# Fitting a minibinder to a Rap1a/Tai family immunity protein

The surface this binder covers is largely helical, a stretch of aromatic residues, methionines and glycines with polar side chains among them. It belongs to a Rap1a/Tai family immunity protein from Wenxinia marina, and the sequence used may be one domain of that protein.

Target sequence: MSHKLRVAVLLTALSSPTPLLATPVQEMIEPCTAAAMGNTSRPDATFCLGVIFGLMQMSDMNCYAGLTGRVPTAGTPPSNQAAAQAFVNWARANPSSWGQDYVVGMLLALSATFPCTR

The binder has 70 residues and meets the target with its second and third helices.

Starting design: MIIKIFKRKFMKKLREVLDEDDEWNRRLIEFYEGQFEKFEDFVEDNPELLDRFIKNFENILEEIRELKKK

Co-folded model of the target and the binder:
Amino acid sequence: MSHKLRVAVLLTALSSPTPLLATPVQEMIEPCTAAAMGNTSRPDATFCLGVIFGLMQMSDMNCYAGLTGRVPTAGTPPSNQAAAQAFVNWARANPSSWGQDYVVGMLLALSATFPCTR
Amino acid sequence: MIIKIFKRKFMKKLREVLDEDDEWNRRLIEFYEGQFEKFEDFVEDNPELLDRFIKNFENILEEIRELKKK
């Protein structure tokens, strides 16, 4: 396979339209900042908490799904506000990731801050 | 079979709590449907996790009810 063909495939994949319904990390930074501050009057902050809780509630199942390859723990999850803050901190430390799907970004942030253990 | 029946019950109850006229509620329903599908296949391959899977999704419903009470 020639180098030029491989480059052309990568450029086509990068220029391909992603689903218009995909929500990037960038769109979730402000809603999750409000959530981390305890502001639940905004529907977008409430959405952030709903997603964050779901991901944390299933953290041991996420570990079993092979995302980390680790045996899940029985550890107590952090508060919803702490988890939202962890996502915001991670996103601000990783601006190159702002185009990623928000669920992927949240999983990366939670995995880095509250990793799967034995 | 049990997982498919539970999925239908979970998604029905979730739509009863989350008004689909709200865009953010539609996004949350979509998120949970995707999460259910992701773990459904995993639990089929690891049936010892079935009770944990059911309990996790029951806790999710309770927390969403509390979140939406306000």
């Amino acid at each position: 396979m020639s180098h030029k063909l491989r480059v052309a495939v990568l450029l086509t994949a990068l220029s391909s339209p992603t689903p218009l319904l995909a929500t990037p990390v960038q769109e979730m930074i402000e809603p999750c900042t409000a959530a981390a501050m305890g502001n639940t009057s905004r529907p977008d902050a409430t959405f952030c908490l709903g997603v964050i809780f779901g991901l944390m509630q299933m953290s041991d199942m996420n570990c079993y799904a092979g995302l980390t390859g680790r045996v899940p723990t029985a550890g107590t999850p952090p508060s919803n506000q702490a988890a939202a803050q962890a996502f915001v901190n991670w996103a601000r430390a990783n601006p190159s990731s702002w185009g990623q799907d928000y669920v992927v970004g949240m999983l990366l942030a939670l995995s880095a801050t509250f990793p799967c253990t034995r | 079979m049990i997982i498919k029946i539970f999925k239908r019950k979970f998604m029905k109850k979730l739509r009863e709590v989350l008004d689909e006229d709200d865009e953010w509620n539609r996004r949350l329903i979509e998120f949970y449907e995707g999460q259910f599908e992701k773990f459904e296949d995993f639990v089929e391959d690891n049936p010892e996790l079935l009770d944990r899977f059911i309990k996790n999704f029951e806790n999710i419903l309770e927390e969403i009810r509390e979140l939406k009470k306000k």

All structures and binding outcomes here are computed predictions, and none is an experimental measurement. Each mutant is made from, and compared with, the best design so far, called the baseline.

## 1. F42→Y + R52→L

What happens when F42→Y adds a hydroxyl to binder helix 2 and R52→L removes a charge from helix 3?

Result: The mutant scores level with the baseline and is not kept. Either ring at position 42 rests against target A65. Leucine at 52 still touches target D60 and M61 but cannot form arginine's salt bridge to D60, which suggests that the bridge contributes little at this stage.

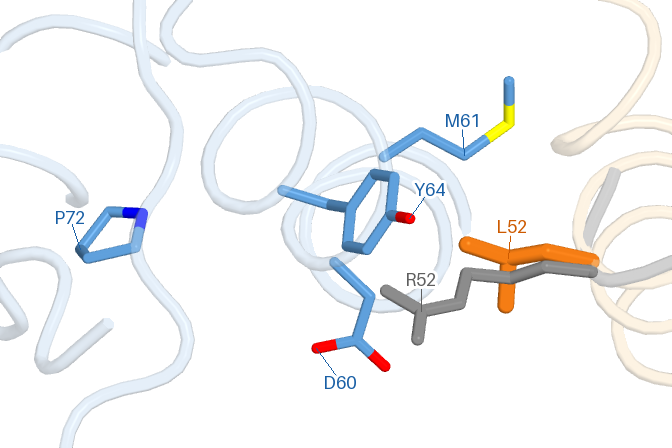
R52→L beside target D60, M61 and Y64, with the old side chain gray, the new one orange and target residues blue. In every panel, a dashed line is a polar contact in that particular model; the text follows the consensus of the predictions, so the two can differ.

## 2. G34→E + F39→S + N59→D

How does the design fare with G34→E + F39→S in helix 2 and N59→D in helix 3?

Result: It scores above the baseline, and all three replacements carry forward. The contacts do not explain why. Serine gives up most of phenylalanine's packing on target M58, M61 and N62, aspartate only grazes target F53 and Q57, and position 34 has no lasting partner before or after. Replacing glycine may steady the helix, but that is an inference.

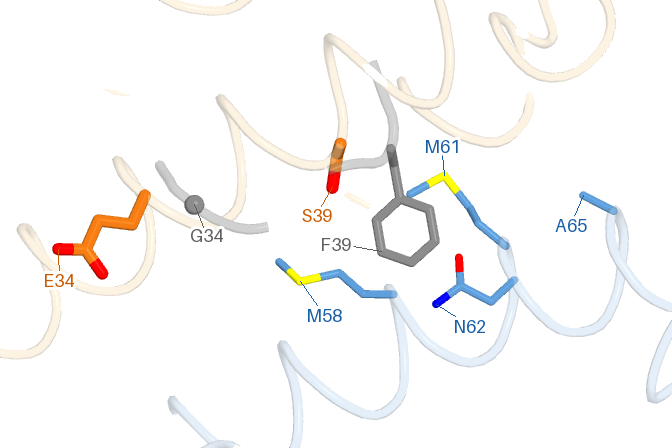
F39→S and G34→E, with target M58, M61, N62 and A65.

## 3. D22→G + Q35→M + F42→H

What follows from D22→G in a binder loop, together with Q35→M + F42→H in helix 2?

Result: This mutant scores below the baseline and is dropped. The binder shifts on the target. Position 42 leaves target M61, N62 and A65 for R6 and L10, while methionine at 35 adds target L14 and G54 to its M58 contact. Binder F31 also loses target V103. The new contacts apparently fail to repay those lost.

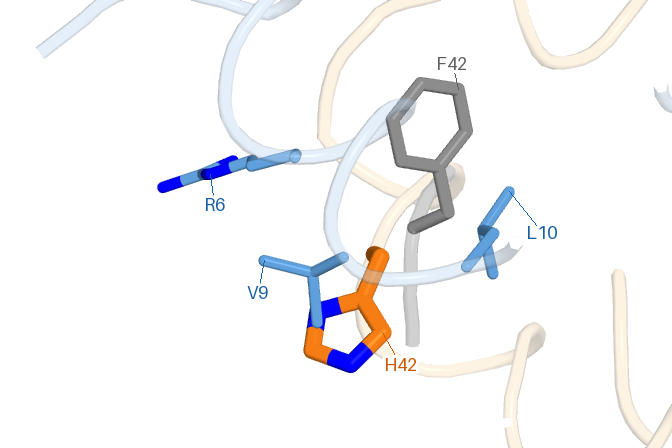
F42→H near target R6, V9 and L10, with the old binder laid onto the new pose.

## 4. W24→F + D59→N + E63→Y

Suppose W24→F shrinks a ring in helix 2, while D59→N + E63→Y remove two charges from helix 3. What changes?

Result: The mutant scores above the baseline and takes its place. Phenylalanine covers target P43, D44 and F47 as tryptophan does. The restored N59 hydrogen-bonds to target Q57. Tyrosine at 63 keeps glutamate's contact with target F53 and its hydrogen bond to N80, and adds packing against target L49 and N80. A ring with a polar tip plausibly suits this mixed patch, though no replacement is tested alone.

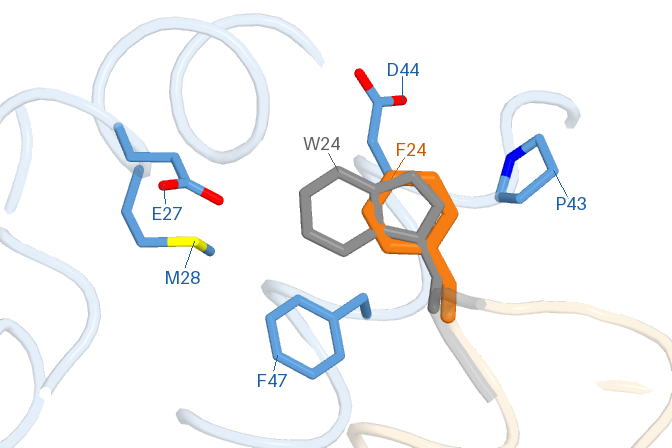
W24→F among target residues including P43, D44 and F47.

## 5. Q35→L + F42→T

Does helix 2 do better or worse with Q35→L + F42→T?

Result: The pair scores above the baseline, and both replacements are kept. Glutamine at 35 only brushes target L55 and M58, whereas leucine settles against G54 and M58. Glycine has no side chain, so target G54 probably leaves room for a nonpolar group. Threonine at 42 trades target A65 and L67 for M61, and may share the credit.

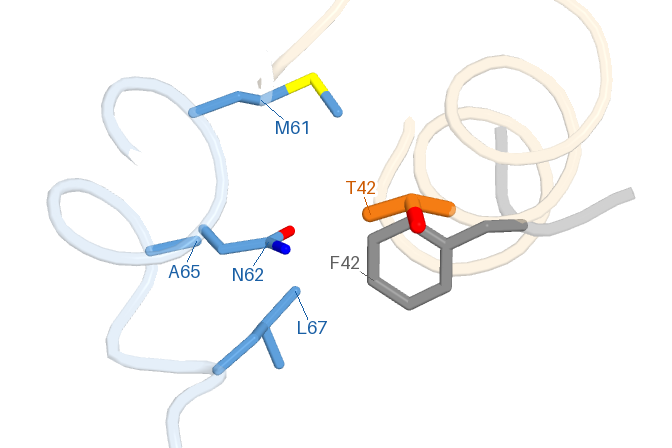
F42→T with target M61, N62, A65 and L67.

## 6. E30→M + N56→G + L67→F

What is the effect of E30→M in helix 2, combined with N56→G + L67→F in helix 3?

Result: The combination scores below the baseline, which stays. Methionine loses glutamate's salt bridge to target R6. Glycine gives up asparagine's hydrogen bonds to target D60 and the Q57 backbone, and may loosen its own helix. Phenylalanine at 67 keeps target T46 but loses target L49. Any of these could contribute.

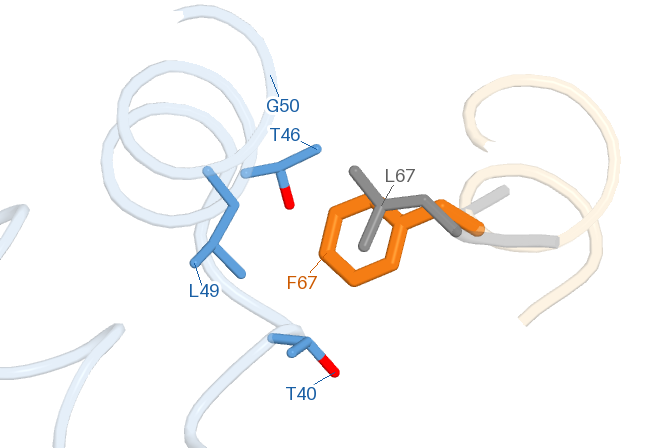
L67→F with target T40, T46, L49 and G50.

## 7. N46→V + K70→Y

How do two replacements outside the binder's helices, N46→V + K70→Y, affect the design?

Result: It scores about the same, so neither is adopted. Position 46 skims target L67 with either side chain, and position 70 has no persistent contact. Added hydrophobicity presumably offers little where there is so little to bury it against.

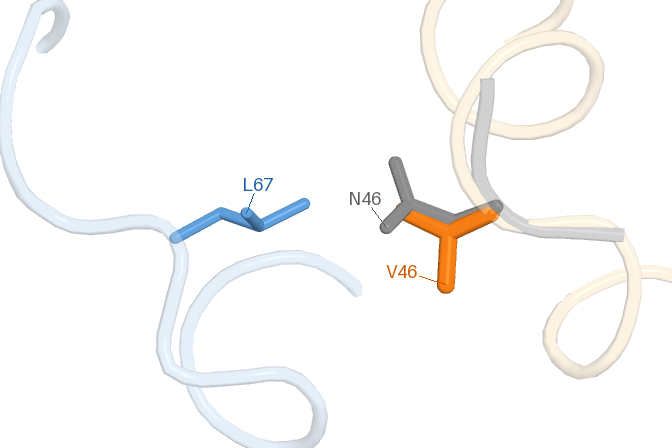
N46→V near target L67.

## 8. D22→N + N59→S

What comes of pairing D22→N in a loop with N59→S in helix 3?

Result: The mutant scores on a par with the baseline, which is retained. Position 22 remains at the fringe of target P43. Serine at 59 still lies against target F53 but lacks the hydrogen bond to Q57, so that bond appears dispensable.

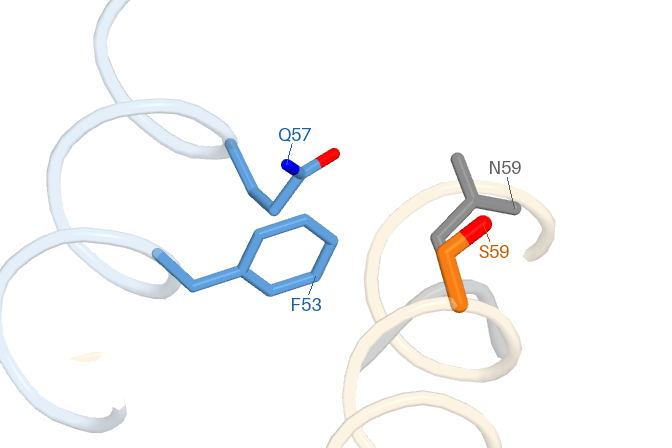
N59→S beside target F53 and Q57.

## 9. L28→R + Y63→R

What if each contacting helix receives an arginine, through L28→R + Y63→R?

Result: The mutant scores below the baseline and is set aside. Arginine at 28 gains a hydrogen bond to the backbone of target T46 but loses V51. Arginine at 63 holds only target F53, giving up L49 and N80, and nearby binder L67 loses its packing too. Charged groups seem poorly matched to these mostly nonpolar patches.

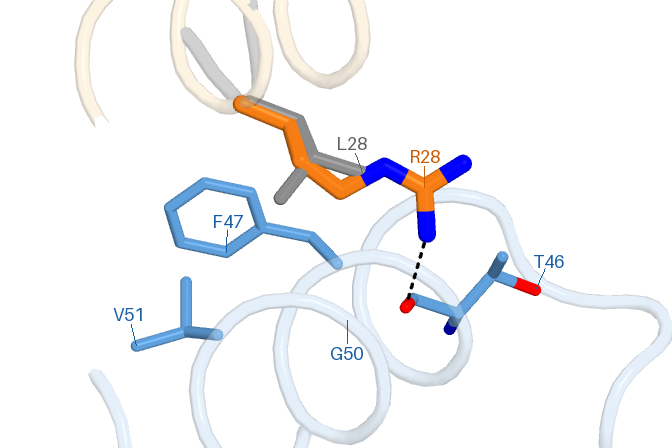
L28→R with target T46, F47, G50 and V51.

## 10. F31→L + I60→N + I64→H

How does the binder respond to F31→L in helix 2 and I60→N + I64→H in helix 3?

Result: It scores far below the baseline and is discarded. The mutant cannot be placed reliably on the target, so its contacts are unknown. In the baseline, binder F31 sits against target V51, L55 and V103, and binder I60 against target F53, G54 and Q57, while I64 hardly reaches target G50. Shrinking the ring and making both isoleucines more polar probably disrupts the hydrophobic center, though the effects cannot be separated.

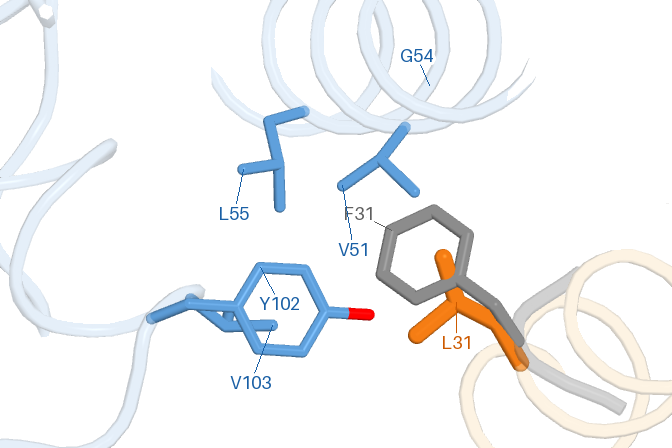
F31→L near target V51, L55 and V103, with the mutant laid onto the earlier design's pose.

## 11. F24→Y + N46→V + N59→L

Where does F24→Y + N46→V + N59→L, spanning both contacting helices and the loop between them, leave the design?

Result: It scores below the baseline and is not carried forward. Tyrosine keeps target P43, D44 and F47, valine remains peripheral, and leucine loses the hydrogen bond to target Q57. Binder Y32 also loses its packing on target G50. Since mutants 7 and 8 tolerate the valine and the missing bond, the likelier causes are the hydroxyl at 24 or leucine itself at 59.

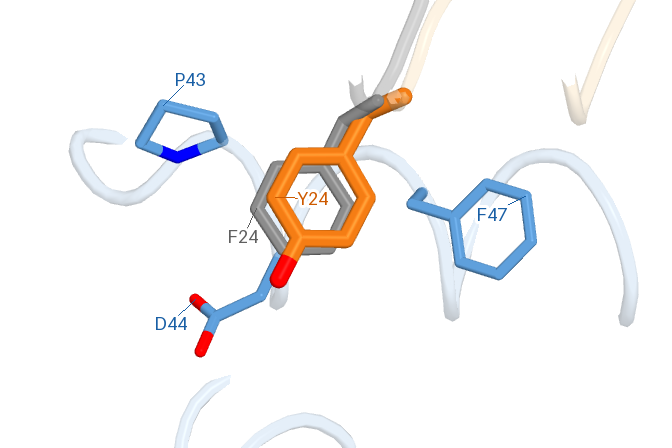
F24→Y with target P43, D44 and F47.

## 12. L28→Q + E30→D + K38→M

What do L28→Q + E30→D + K38→M, all in helix 2, do together?

Result: They score level with the baseline, which stands. Glutamine keeps target F47 and G50 but loses V51, the shorter aspartate loses the salt bridge to target R6, and position 38 stays marginal. Neither lost contact looks essential. In hindsight, mutant 9 may suffer more from charge at 28 or from losing Y63.

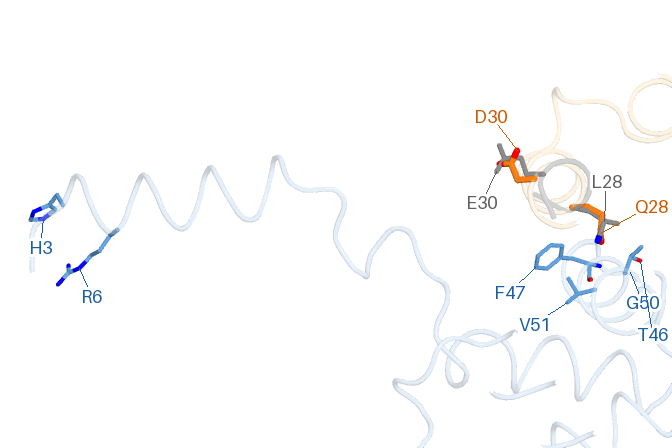
L28→Q and E30→D, with target residues including R6, F47, G50 and V51.

## 13. L35→T + K70→M

How does L35→T in helix 2 play out alongside K70→M at the binder's end?

Result: The pair scores below the baseline and is dropped. Threonine touches target M58 but no longer G54, and position 70 still has no steady partner. Position 35 is therefore the likelier cause, as threonine is shorter, more polar and less favorable in a helix than leucine.

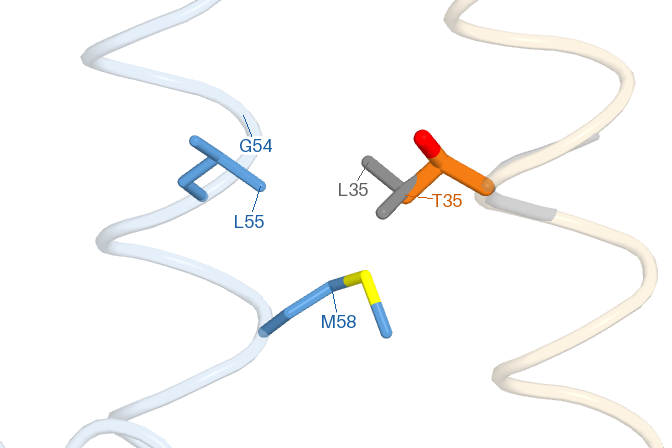
L35→T with target G54, L55 and M58.

## 14. E30→W + R52→I + N56→Q

What should we expect from E30→W in helix 2 with R52→I + N56→Q in helix 3?

Result: This mutant scores below the baseline, which is unchanged. The salt bridges to target R6 and D60 disappear. Glutamine at 56 still touches target Q57 but, one carbon longer, makes none of asparagine's hydrogen bonds. Mutants 1 and 12 each tolerate losing one of these bridges, which points toward position 56 or the accumulated losses.

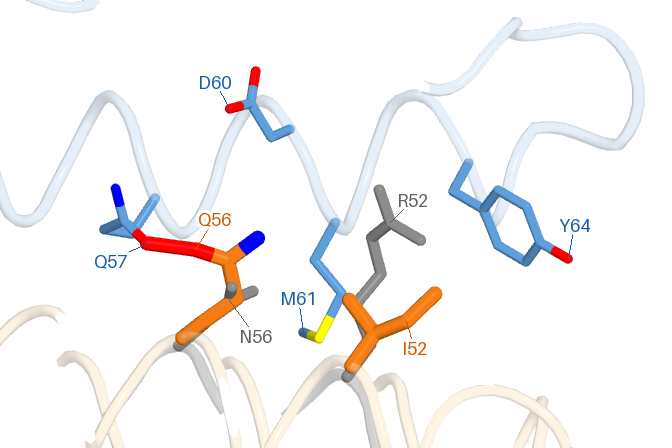
N56→Q and R52→I, with target Q57, D60, M61 and Y64.

## 15. E34→M + N59→K

What happens when E34→M in helix 2 and N59→K in helix 3 make the binder's charge more positive?

Result: The mutant scores much like the baseline and is not kept. Position 34 loses its faint contact with target R6 and V7. Lysine at 59 keeps target F53 without bonding to Q57, just as serine does in mutant 8.

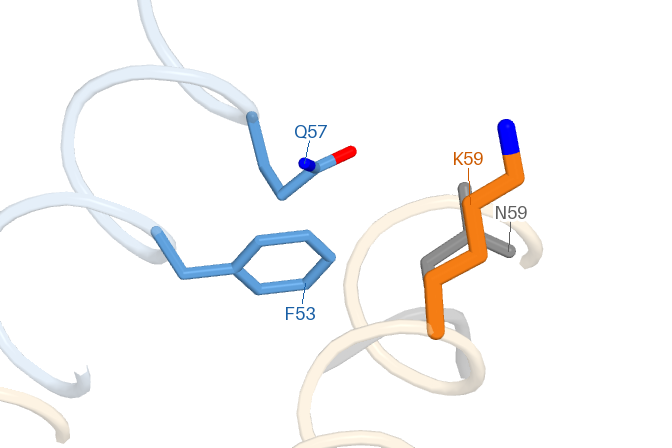
N59→K beside target F53 and Q57.

## 16. E33→A + N56→L + L67→N

How does the design fare with E33→A in helix 2 and N56→L + L67→N in helix 3?

Result: It scores below the baseline and is set aside. Alanine loses target H3. Leucine at 56 lies against target Q57 and M61, but its side chain cannot hydrogen-bond. Asparagine at 67 lets go of target T46 and L49, and binder I60 loses target G54 and Q57. Both a polar site and a nonpolar one seem to receive unsuitable chemistry.

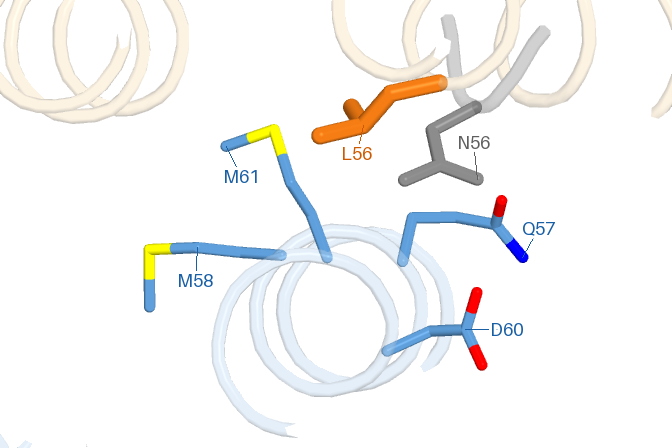
N56→L with target Q57, M58, D60 and M61.

## The final design

Mutant 5 is the best overall. It carries W24→F + G34→E + Q35→L + F39→S + F42→T + E63→Y, scores far above the starting design, and has a confidently predicted interface.

Final sequence: MIIKIFKRKFMKKLREVLDEDDEFNRRLIEFYEELFEKSEDTVEDNPELLDRFIKNFENILEYIRELKKK

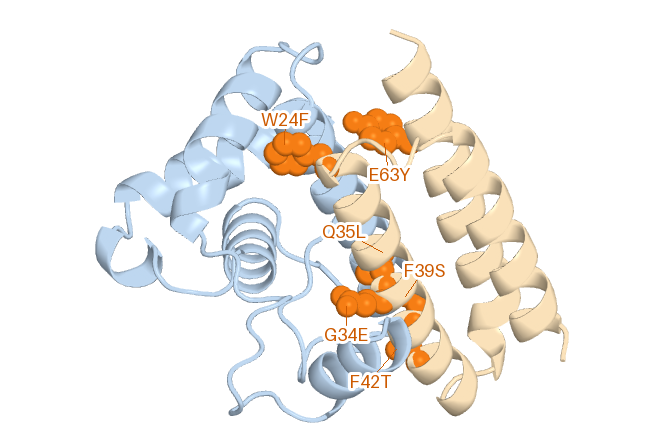
The whole final complex, with the target pale blue, the binder pale orange and side chains that differ from the start as orange spheres.

## What this target wants from a binder

The predictions favor a hydrophobic center, with binder F31, L35 and I60 covering the target helix from V51 to M58. Around it, binder F24 and L28 meet target F47, while tyrosine at 63 and leucine at 67 cover target L49, the tyrosine also bonding to target N80. Small polar side chains suffice at binder positions 39 and 42. Because replacements come in groups, each of these preferences is an inference.

Among polar contacts, the predictions most consistently favor asparagine at 56, bonded to target D60 and the Q57 backbone. Either salt bridge, from binder E30 or R52, appears individually dispensable, as does the hydrogen bond from N59.

For predicted binding, avoid shrinking the central side chains or making them polar, placing arginines at 28 and 63 together, or replacing N56. Extra hydrophobicity at loop positions 46 and 70 shows no computed benefit.